Mutating a minibinder against phosphoglycolate phosphatase

The binder covers two neighbouring patches on phosphoglycolate phosphatase from Eubacteriales. One is a helical surface where aromatic side chains lie among lysines and glutamates. The other joins a proline-bearing loop to helices that present alanines and charged residues. All structures and outcomes here are computed predictions, and none has been measured.

Target sequence: MYKICIFDLDGTLTDTLDSLTFSVNETLKEMGLSPITSEQCRMFVGNGARVLMEKALWESAKAGPERLDEAMEIYGRIFDANCTYHVIPYDGILKLLEGMRARGICLAVLSNKPDRQTVHVVEEIFGKDTFQWIQGQKEGIPRKPDPYAALQIAGRFGAEPEESLYVGDSEVDIATGRAAGMKTIGVSWGFRGRDALAEAGAVHVVDSPEEILNLIT

Starting binder, 92 residues: MEERFRAELRALRALVERLAEHAPPEDAERLRALAEEFRRTRDLAVLKELKNLYDRAFIKLGGKFADEYTDMDLVFFRLKWLRGQEEEAARQ

Here is the predicted structure of the unmutated complex.
């Protein structure tokens, strides 16, 4: 019996590629640099904004990330202003969330996106009452793939790792859920895809949100 | 470009050693061997094998050294990027 499901946000619950690509490219434009493609952005997402921006600078500047601190200052401002731009839930997510709640499973979000922005996106897209816990990156709390936050969330709701589901779309999520000892489900519709998730060690990979309900019966 | 590559090789060795000090002996031995082989050959297939082993060892250690895991992701990206630029320059 599963007591809680912890979801990644970007690429798992919400299709945020356009939003992220826009924010990266507006940052690069302000710096006088060439844009990256949405496919490049897709490949760079997963380890937080600083990693994303560093990889973007390697591609755009063609010489490495010497201007990373400058880029991060600009990106932070632009992203704060635009974090819900073109953000929509993936097809089938709302039905999945309803199905899990009908089974008595608590719903949580854990993201490497800054906490304020994570809460804002989740509440804007899904409403204030859908998830019982929403957590982005917080100062003093290790970010993913450290399992600390996932374990603390499960503990808040009285769930052992074996009673907990972890759902995400990237190698960072696979590493997090497995390190936490949780049933870890990779979703192919996000930023990486089935083959990349399998290579990262995912035991369970699904192609639609509905399939997750089948795995927990 | 070579200076940057050598700096990333030093970072790779340091991150590998950090994890290997705590990994099971056979994993530790193989991690060190792959890092040295990559230093000698700069073969991206070796780098890919190293990353796969590194990730598995990280999971075996229960997610300890997560900051190092993230640093290693960047080091792998940088090394692949720098090798790709070297190969592109050689074709010109």
């Amino acid at each position: 019996m599963y007591k809680i499901c912890i979801f990644d946000l970007d690429g798992t619950l919400t299709d945020t590629l356009d939003s992220l690509t826009f924010s990266v490219n507006e940052t690069l434009k302000e710096m006088g640099l060439s844009p990256i493609t949405s496919e490049q952005c897709r490949m760079f997402v997963g380890n937080g904004a600083r990693v994303l921006m560093e990889k973007a600078l390697w591609e755009s500047a063609k010489a490495g990330p010497e201007r990373l601190d400058e880029a991060m200052e600009i990106y932070g401002r632009i992203f704060d202003a635009n974090c819900t731009y073109h953000v929509i839930p993936y097809d089938g997510i709302l039905k999945l969330l309803e199905g899990m709640r009908a089974r008595g499973i608590c719903l949580a979000v854990l993201s490497n996106k800054p906490d304020r922005q994570t809460v804002h996106v989740v509440e804007e897209i899904f409403g204030k009452d859908t998830f019982q816990w929403i957590q982005g990156q917080k100062e003093g709390i290790p970010r993913k793939p450290d399992p600390y936050a996932a374990l603390q969330i499960a503990g808040r709701f009285g769930a052992e790792p074996e009673e907990s589901l972890y759902v995400g779309d990237s190698e960072v999520d696979i590493a997090t859920g497995r390190a936490a000892g949780m049933k870890t489900i990779g979703v192919s519709w996000g930023f990486r895809g089935r083959d990349a998730l399998a290579e990262a060690g995912a035991v369970h990979v699904v192609d639609s949100p509905e399939e997750i309900l089948n795995l927990i019966t | 470009m070579e200076e940057r590559f050598r700096a990333e090789l030093r970072a790779l060795r340091a991150l590998v050693e950090r994890l290997a000090e705590h990994a099971p002996p056979e994993d530790a031995e193989r991690l060190r061997a792959l890092a040295e082989e990559f230093r000698r050959t700069r073969d991206l297939a070796v780098l890919k094998e190293l990353k796969n082993l590194y990730d598995r060892a990280f999971i075996k250690l229960g997610g300890k050294f997560a900051d190092e895991y993230t640093d290693m992701d960047l080091v792998f990206f940088r090394l692949k990027w720098l090798r790709g630029q070297e190969e592109e320059a050689a074709r010109q």

At the start, the binder's fourth helix lies across the first patch, around target K55 and W58, and extends to the loop at target P145. Its third helix covers the second patch, out to target E199. Each round mutates the working design, the best one so far, and is compared with it. Mutations always refer to the binder.

In round 1, R6Q/Y69F makes for a far better predicted binder against the target. On the fourth helix, Y69 rests only on target P145, whereas F69 also reaches E171, V172 and A175. Removing the hydroxyl plausibly lets the ring settle against nonpolar atoms without burying a polar group. Binder R56 gains a hydrogen bond to the backbone of target E199 and contact with G201, while binder T70 loses its hydrogen bond to target R143. Position 6, on the first helix, has no lasting target contact in either form, so Y69F is the likelier cause, though it is not tested alone. Both mutations are kept.

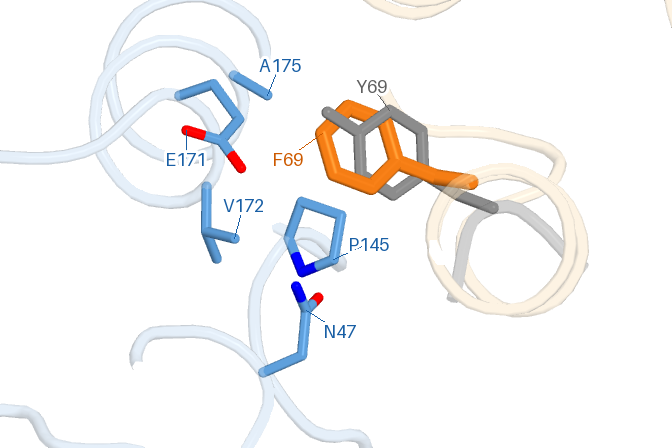
Y69F beside target N47, P145, E171, V172 and A175, with the old side chain in gray, the new one in orange and target residues in blue. Here and below, any dashes link polar atoms that lie close in one sampled model; the text goes by what most predictions agree on, which may be fewer bonds.

In round 2, F69Y/T70I is expected to weaken binding greatly. The restored tyrosine again touches only target P145, and binder R56 leaves target G201. Next door, I70 lies against target N47, R143 and P145, which threonine only grazes. The result fits a preference for phenylalanine at 69, although isoleucine near polar side chains could carry its own cost. Neither mutation is kept.

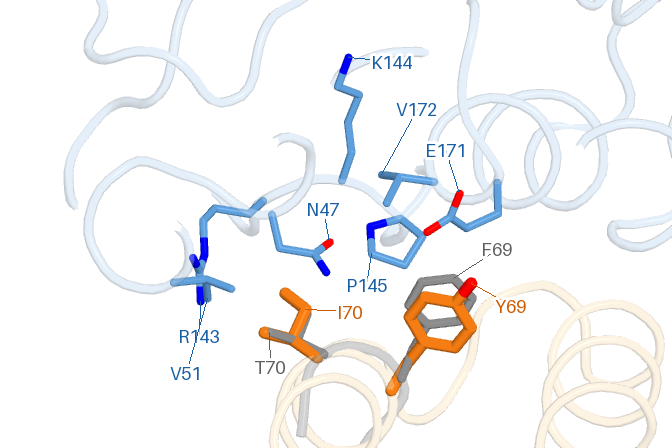
F69Y/T70I with target residues including N47, R143, P145, E171 and V172.

In round 3, due to D55I, the modelled interaction is reinforced. The third-helix aspartate merely brushes target E171, while isoleucine sits against both E171 and A200. The gain probably comes from taking one acid away from another and supplying a nonpolar surface instead. Binder F69 gives up target E171 and V172, so those contacts appear dispensable. D55I joins the working design.

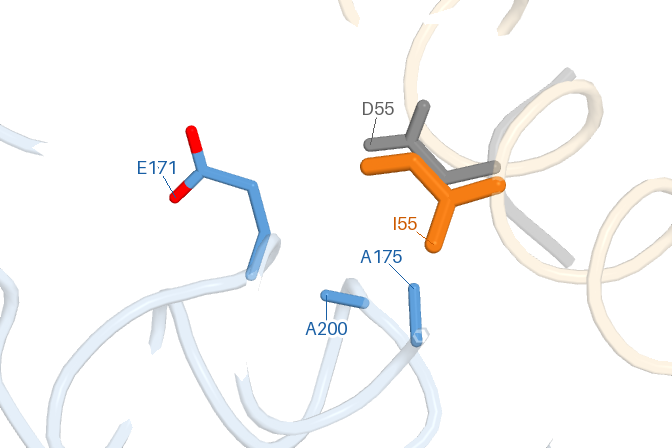
D55I with target E171, A175 and A200.

In round 4, the model says N52D greatly weakens the interface with the target. On the third helix, N52 leans on target E199, and aspartate puts a negative charge beside that glutamate. Binder R56 loses its hydrogen bond to the target E199 backbone, and binder F69 loses target A175. Since asparagine and aspartate have nearly the same shape, repulsion is the likely explanation. The mutation is dropped.

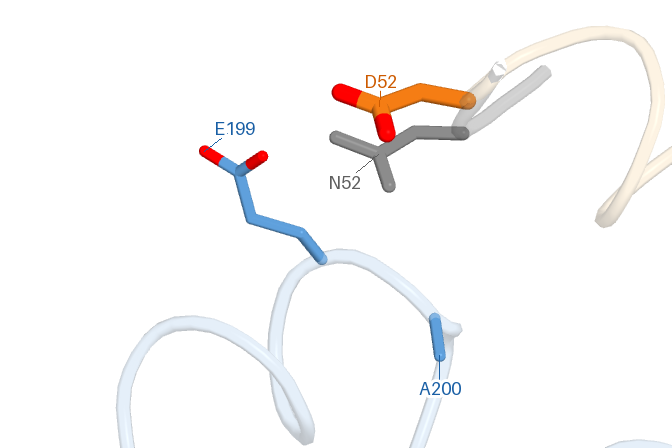
N52D with target E199 and A200.

In round 5, R4V/R56M/F58L/F69N presumably makes the binder far inferior to the working design in predicted binding. On the third helix, L58 holds neither target P145 nor A175 as phenylalanine does, and M56 cannot repeat arginine's hydrogen bond to the target E199 backbone. N69 keeps target P145 but loses A175. Binder I55 and A66 also shed packing contacts.

Some contacts are new: binder V4 meets target W58, binder G63 forms a backbone hydrogen bond with target D146, and binder D67 and T70 make polar contacts with target R143. These apparently cannot compensate. Losing two aromatic rings is a plausible cause, but the mutations cannot be judged separately. None is kept.

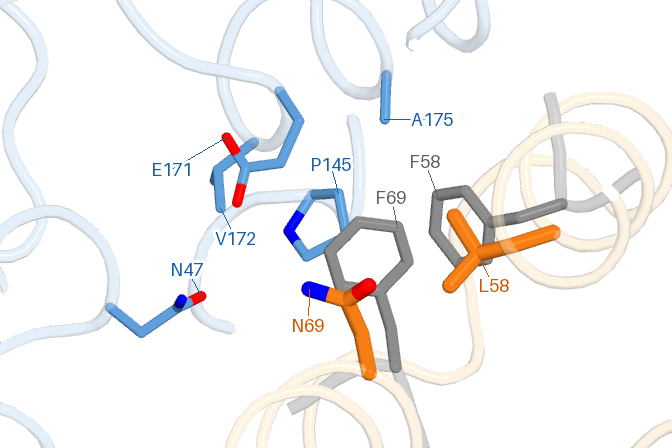
F69N and F58L with target N47, P145, E171, V172 and A175.

In round 6, computed binding strength for the F77A variant seems far lower than for the working design. From the fourth helix, F77 nestles among target F44, K55 and W58. Alanine scarcely reaches even the lysine, and binder D73 loses its hydrogen bond to target N47. This single mutation suggests that the ring is an anchor, filling a space that a methyl group leaves empty. F77 stays.

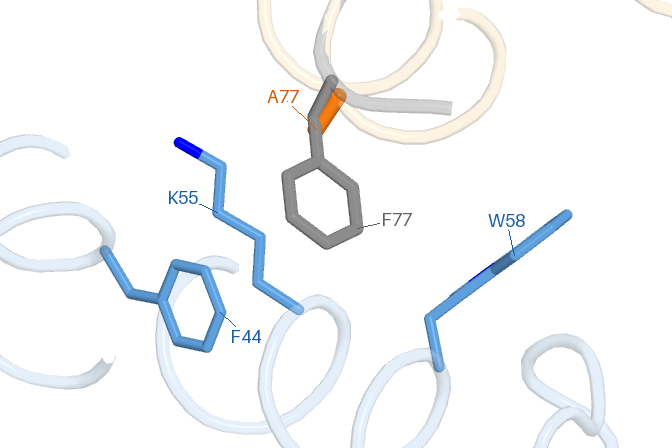
F77A with target F44, K55 and W58.

In round 7, F58L/L74Y makes for a far worse predicted binder. In the working design, F58 covers target P145 and A175, and fourth-helix L74 fits among target V51, E54 and K55. The variant cannot be placed reliably on the target, so its contacts are unknown. Tyrosine may be too bulky at 74, leucine may be too small at 58, or both. The pair is discarded.

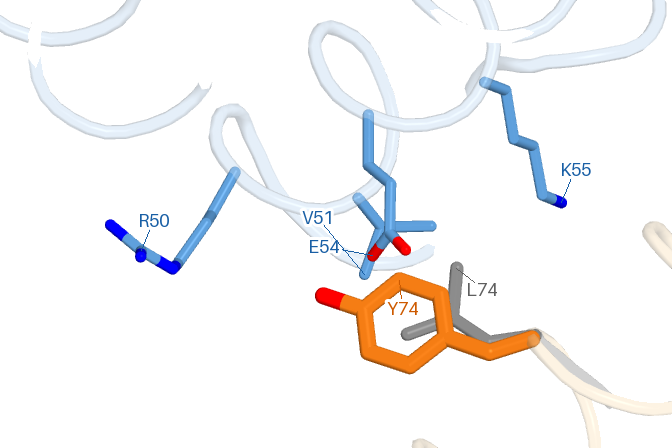
L74Y with target R50, V51, E54 and K55.

In round 8, N52D/F58S/I59L/F69V is expected to weaken binding severely. Again the binder's placement is too uncertain to read new contacts. The variant repeats the acid that is unfavorable near target E199, removes both rings from target P145 and A175, and reshapes third-helix I59, which rests on target A175 and R178. N52D causes a large predicted loss by itself, so this round says little about the other mutations. The working design stands.

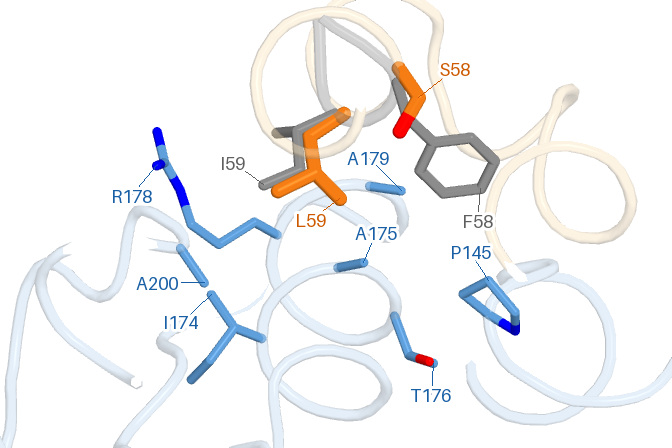
I59L and F58S, laid onto the earlier design's pose, with target residues including P145, A175, R178 and A179.

In round 9, with E49Q, the modelled interaction is essentially undisturbed. Although position 49 is on the third helix, neither glutamate nor glutamine makes a persistent contact with the target, which probably explains why removing this charge matters little. The mutation is not carried forward.

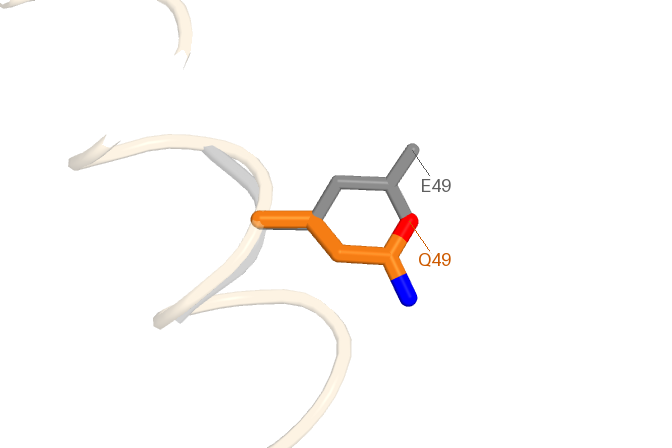
E49Q, with no target residue close enough to be drawn.

In round 10, the model says R4E/V46A/K48R/N52A strengthens the interface with the target. On the first helix, R4 only skims the region around target K62, whereas E4 forms a salt bridge with that lysine. On the third helix, position 46 has no stable target contact before or after. R48 and A52 both hardly reach target E199, giving up the salt bridge of K48 and the packing of N52.

The charge reversal is an attractive explanation, but no variant isolates it. Tolerance of alanine at 52 also supports the idea that aspartate's problem there is its charge more than the lost contact. All four mutations enter the working design.

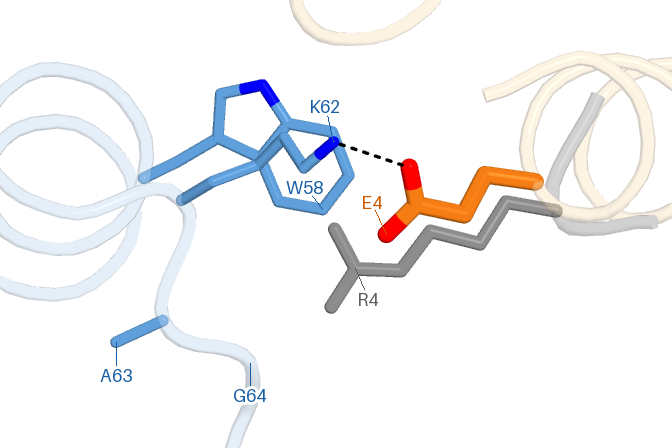
R4E with target W58, K62, A63 and G64.

In round 11, I55V/G62A/A66T/R78K presumably leaves the binder far inferior to the working design in modelled binding. The shorter V55 keeps target A200 but loses E171. In the binder's loop, A62 grazes target P147 and A179 just as glycine does. On the fourth helix, T66 gains a hydrogen bond to the backbone of target D146 but loses P145, and K78 stays on target W58 without arginine's salt bridge to E54. Several losses may add up, and none can be singled out. The set is dropped.

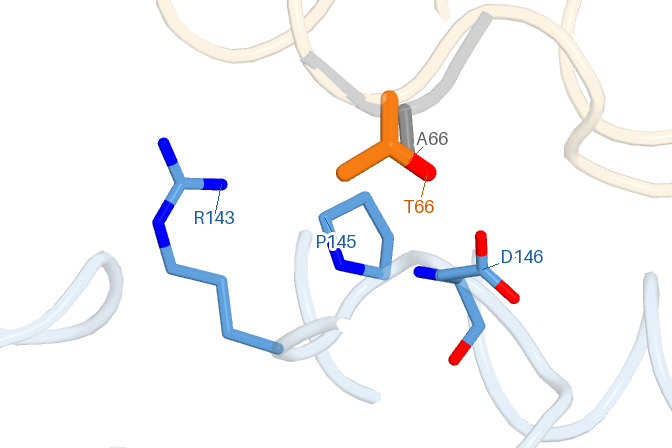
A66T with target R143, P145 and D146.

In round 12, predicted binding strength for the Q85K variant seems about level with the working design. Position 85 lies late in the fourth helix and engages the target in neither form, so the added charge appears to have no partner. Q85 stays.

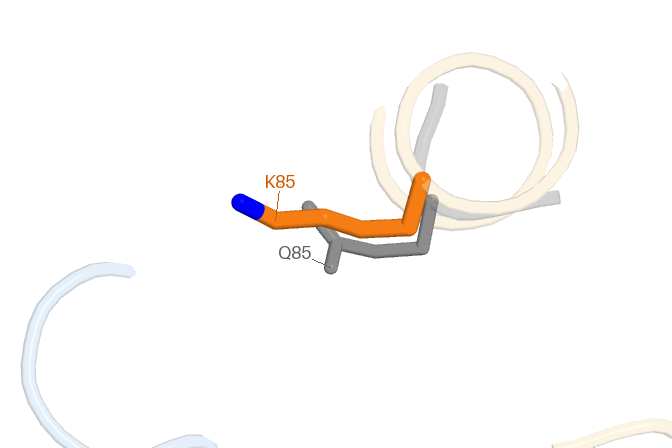
Q85K, with no target residue near enough to be drawn.

In round 13, I59A/G63F/F77D/W81N makes for a far worse predicted binder, with no dependable placement on the target. The mutations trim the isoleucine facing target A175 and R178, put a ring on a loop glycine near target D146 and P147, and turn the F77 anchor into an acid. They also remove fourth-helix W81, which lies against target W58 and K62 and hydrogen bonds to E59. Given round 6, losing F77 could suffice, and the other contributions are unresolved. None is kept.

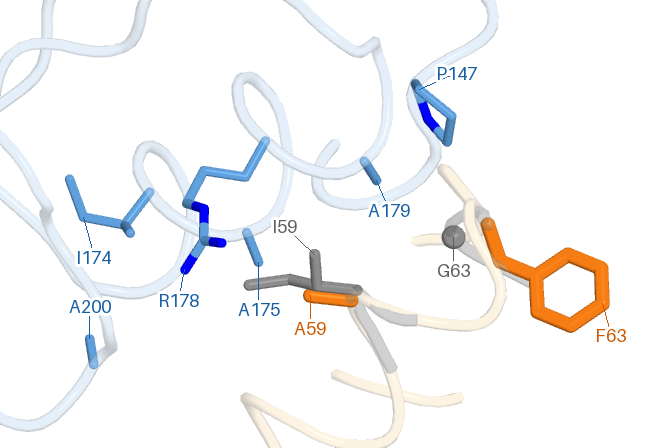
I59A and G63F, laid onto the earlier design's pose, with target residues including P147, A175, R178 and A179.

In round 14, F58Y is expected to leave binding about as it is. Tyrosine preserves the ring's contacts with target P145 and A175 and adds hydrogen bonding to the backbone of P145 and D146. Meanwhile binder K51 loses a salt bridge to target E171. That loss, or the cost of stripping water from the hydroxyl, may cancel the gain. F58 stays.

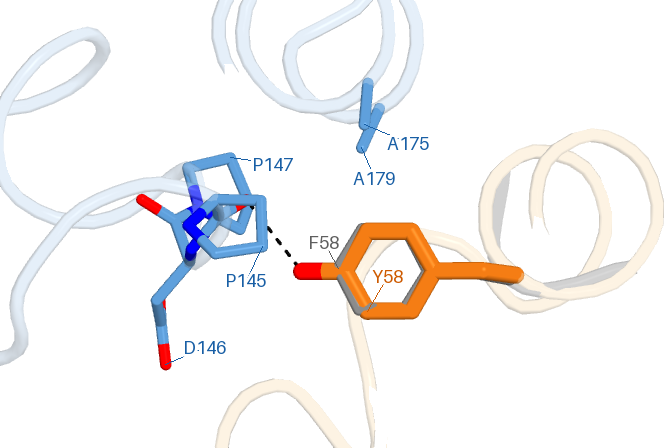
F58Y with target P145, D146, P147, A175 and A179.

In round 15, with G84R, the computed interaction is largely undisturbed. The fourth-helix glycine has no regular target contact, while arginine forms a salt bridge with target E59. A pair at the rim, probably exposed to water, may be worth little. The mutation is not adopted.

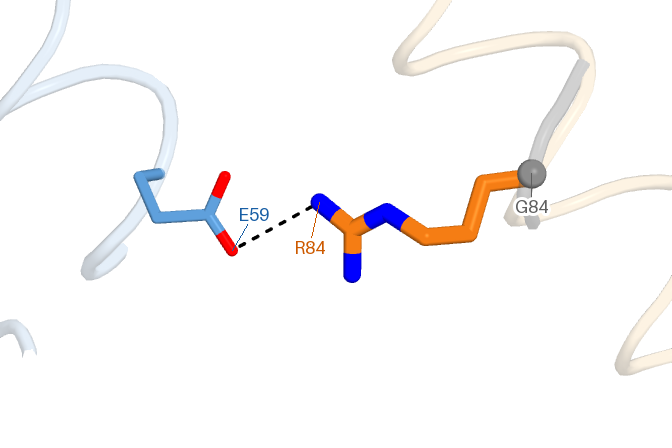
G84R with target E59.

The best design overall is the working design from round 10, carrying R4E/R6Q/V46A/K48R/N52A/D55I/Y69F. It is predicted to bind far better than the start, and its interface is modelled with confidence.

Final binder: MEEEFQAELRALRALVERLAEHAPPEDAERLRALAEEFRRTRDLAALRELKALYIRAFIKLGGKFADEFTDMDLVFFRLKWLRGQEEEAARQ

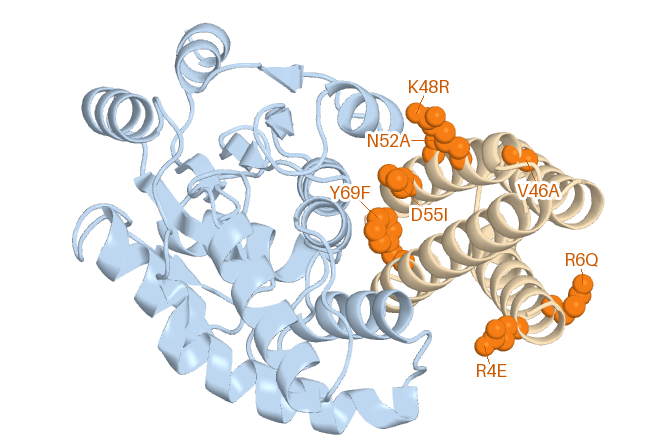
The whole final complex, with the target in pale blue, the binder in pale orange and side chains that differ from the start as orange spheres.

The predictions favor nonpolar coverage of both target patches. On the first, binder F77 is the best-supported anchor, against target F44, K55 and W58. Binder L74, W81 and L82 pack around it, while binder D73 and R78 pair with target K55 and E54 respectively, though none of these is tested alone. On the second, the favored designs place rings over target P145 and A175: phenylalanine or tyrosine at binder 58, and phenylalanine at 69. Isoleucine at binder 55 suits target E171 and A200, and binder I59 and the small A66 complete the patch. A glutamate at binder 4, facing target K62, may help.

The predictions disfavor acids at binder 52 and 55, beside target glutamates, and the loss of the ring at 77. Every variant lacking a ring at 58 or 69 also fares far worse, though always alongside other mutations. An extra hydrogen bond or a salt bridge at the rim does not by itself ensure a predicted gain.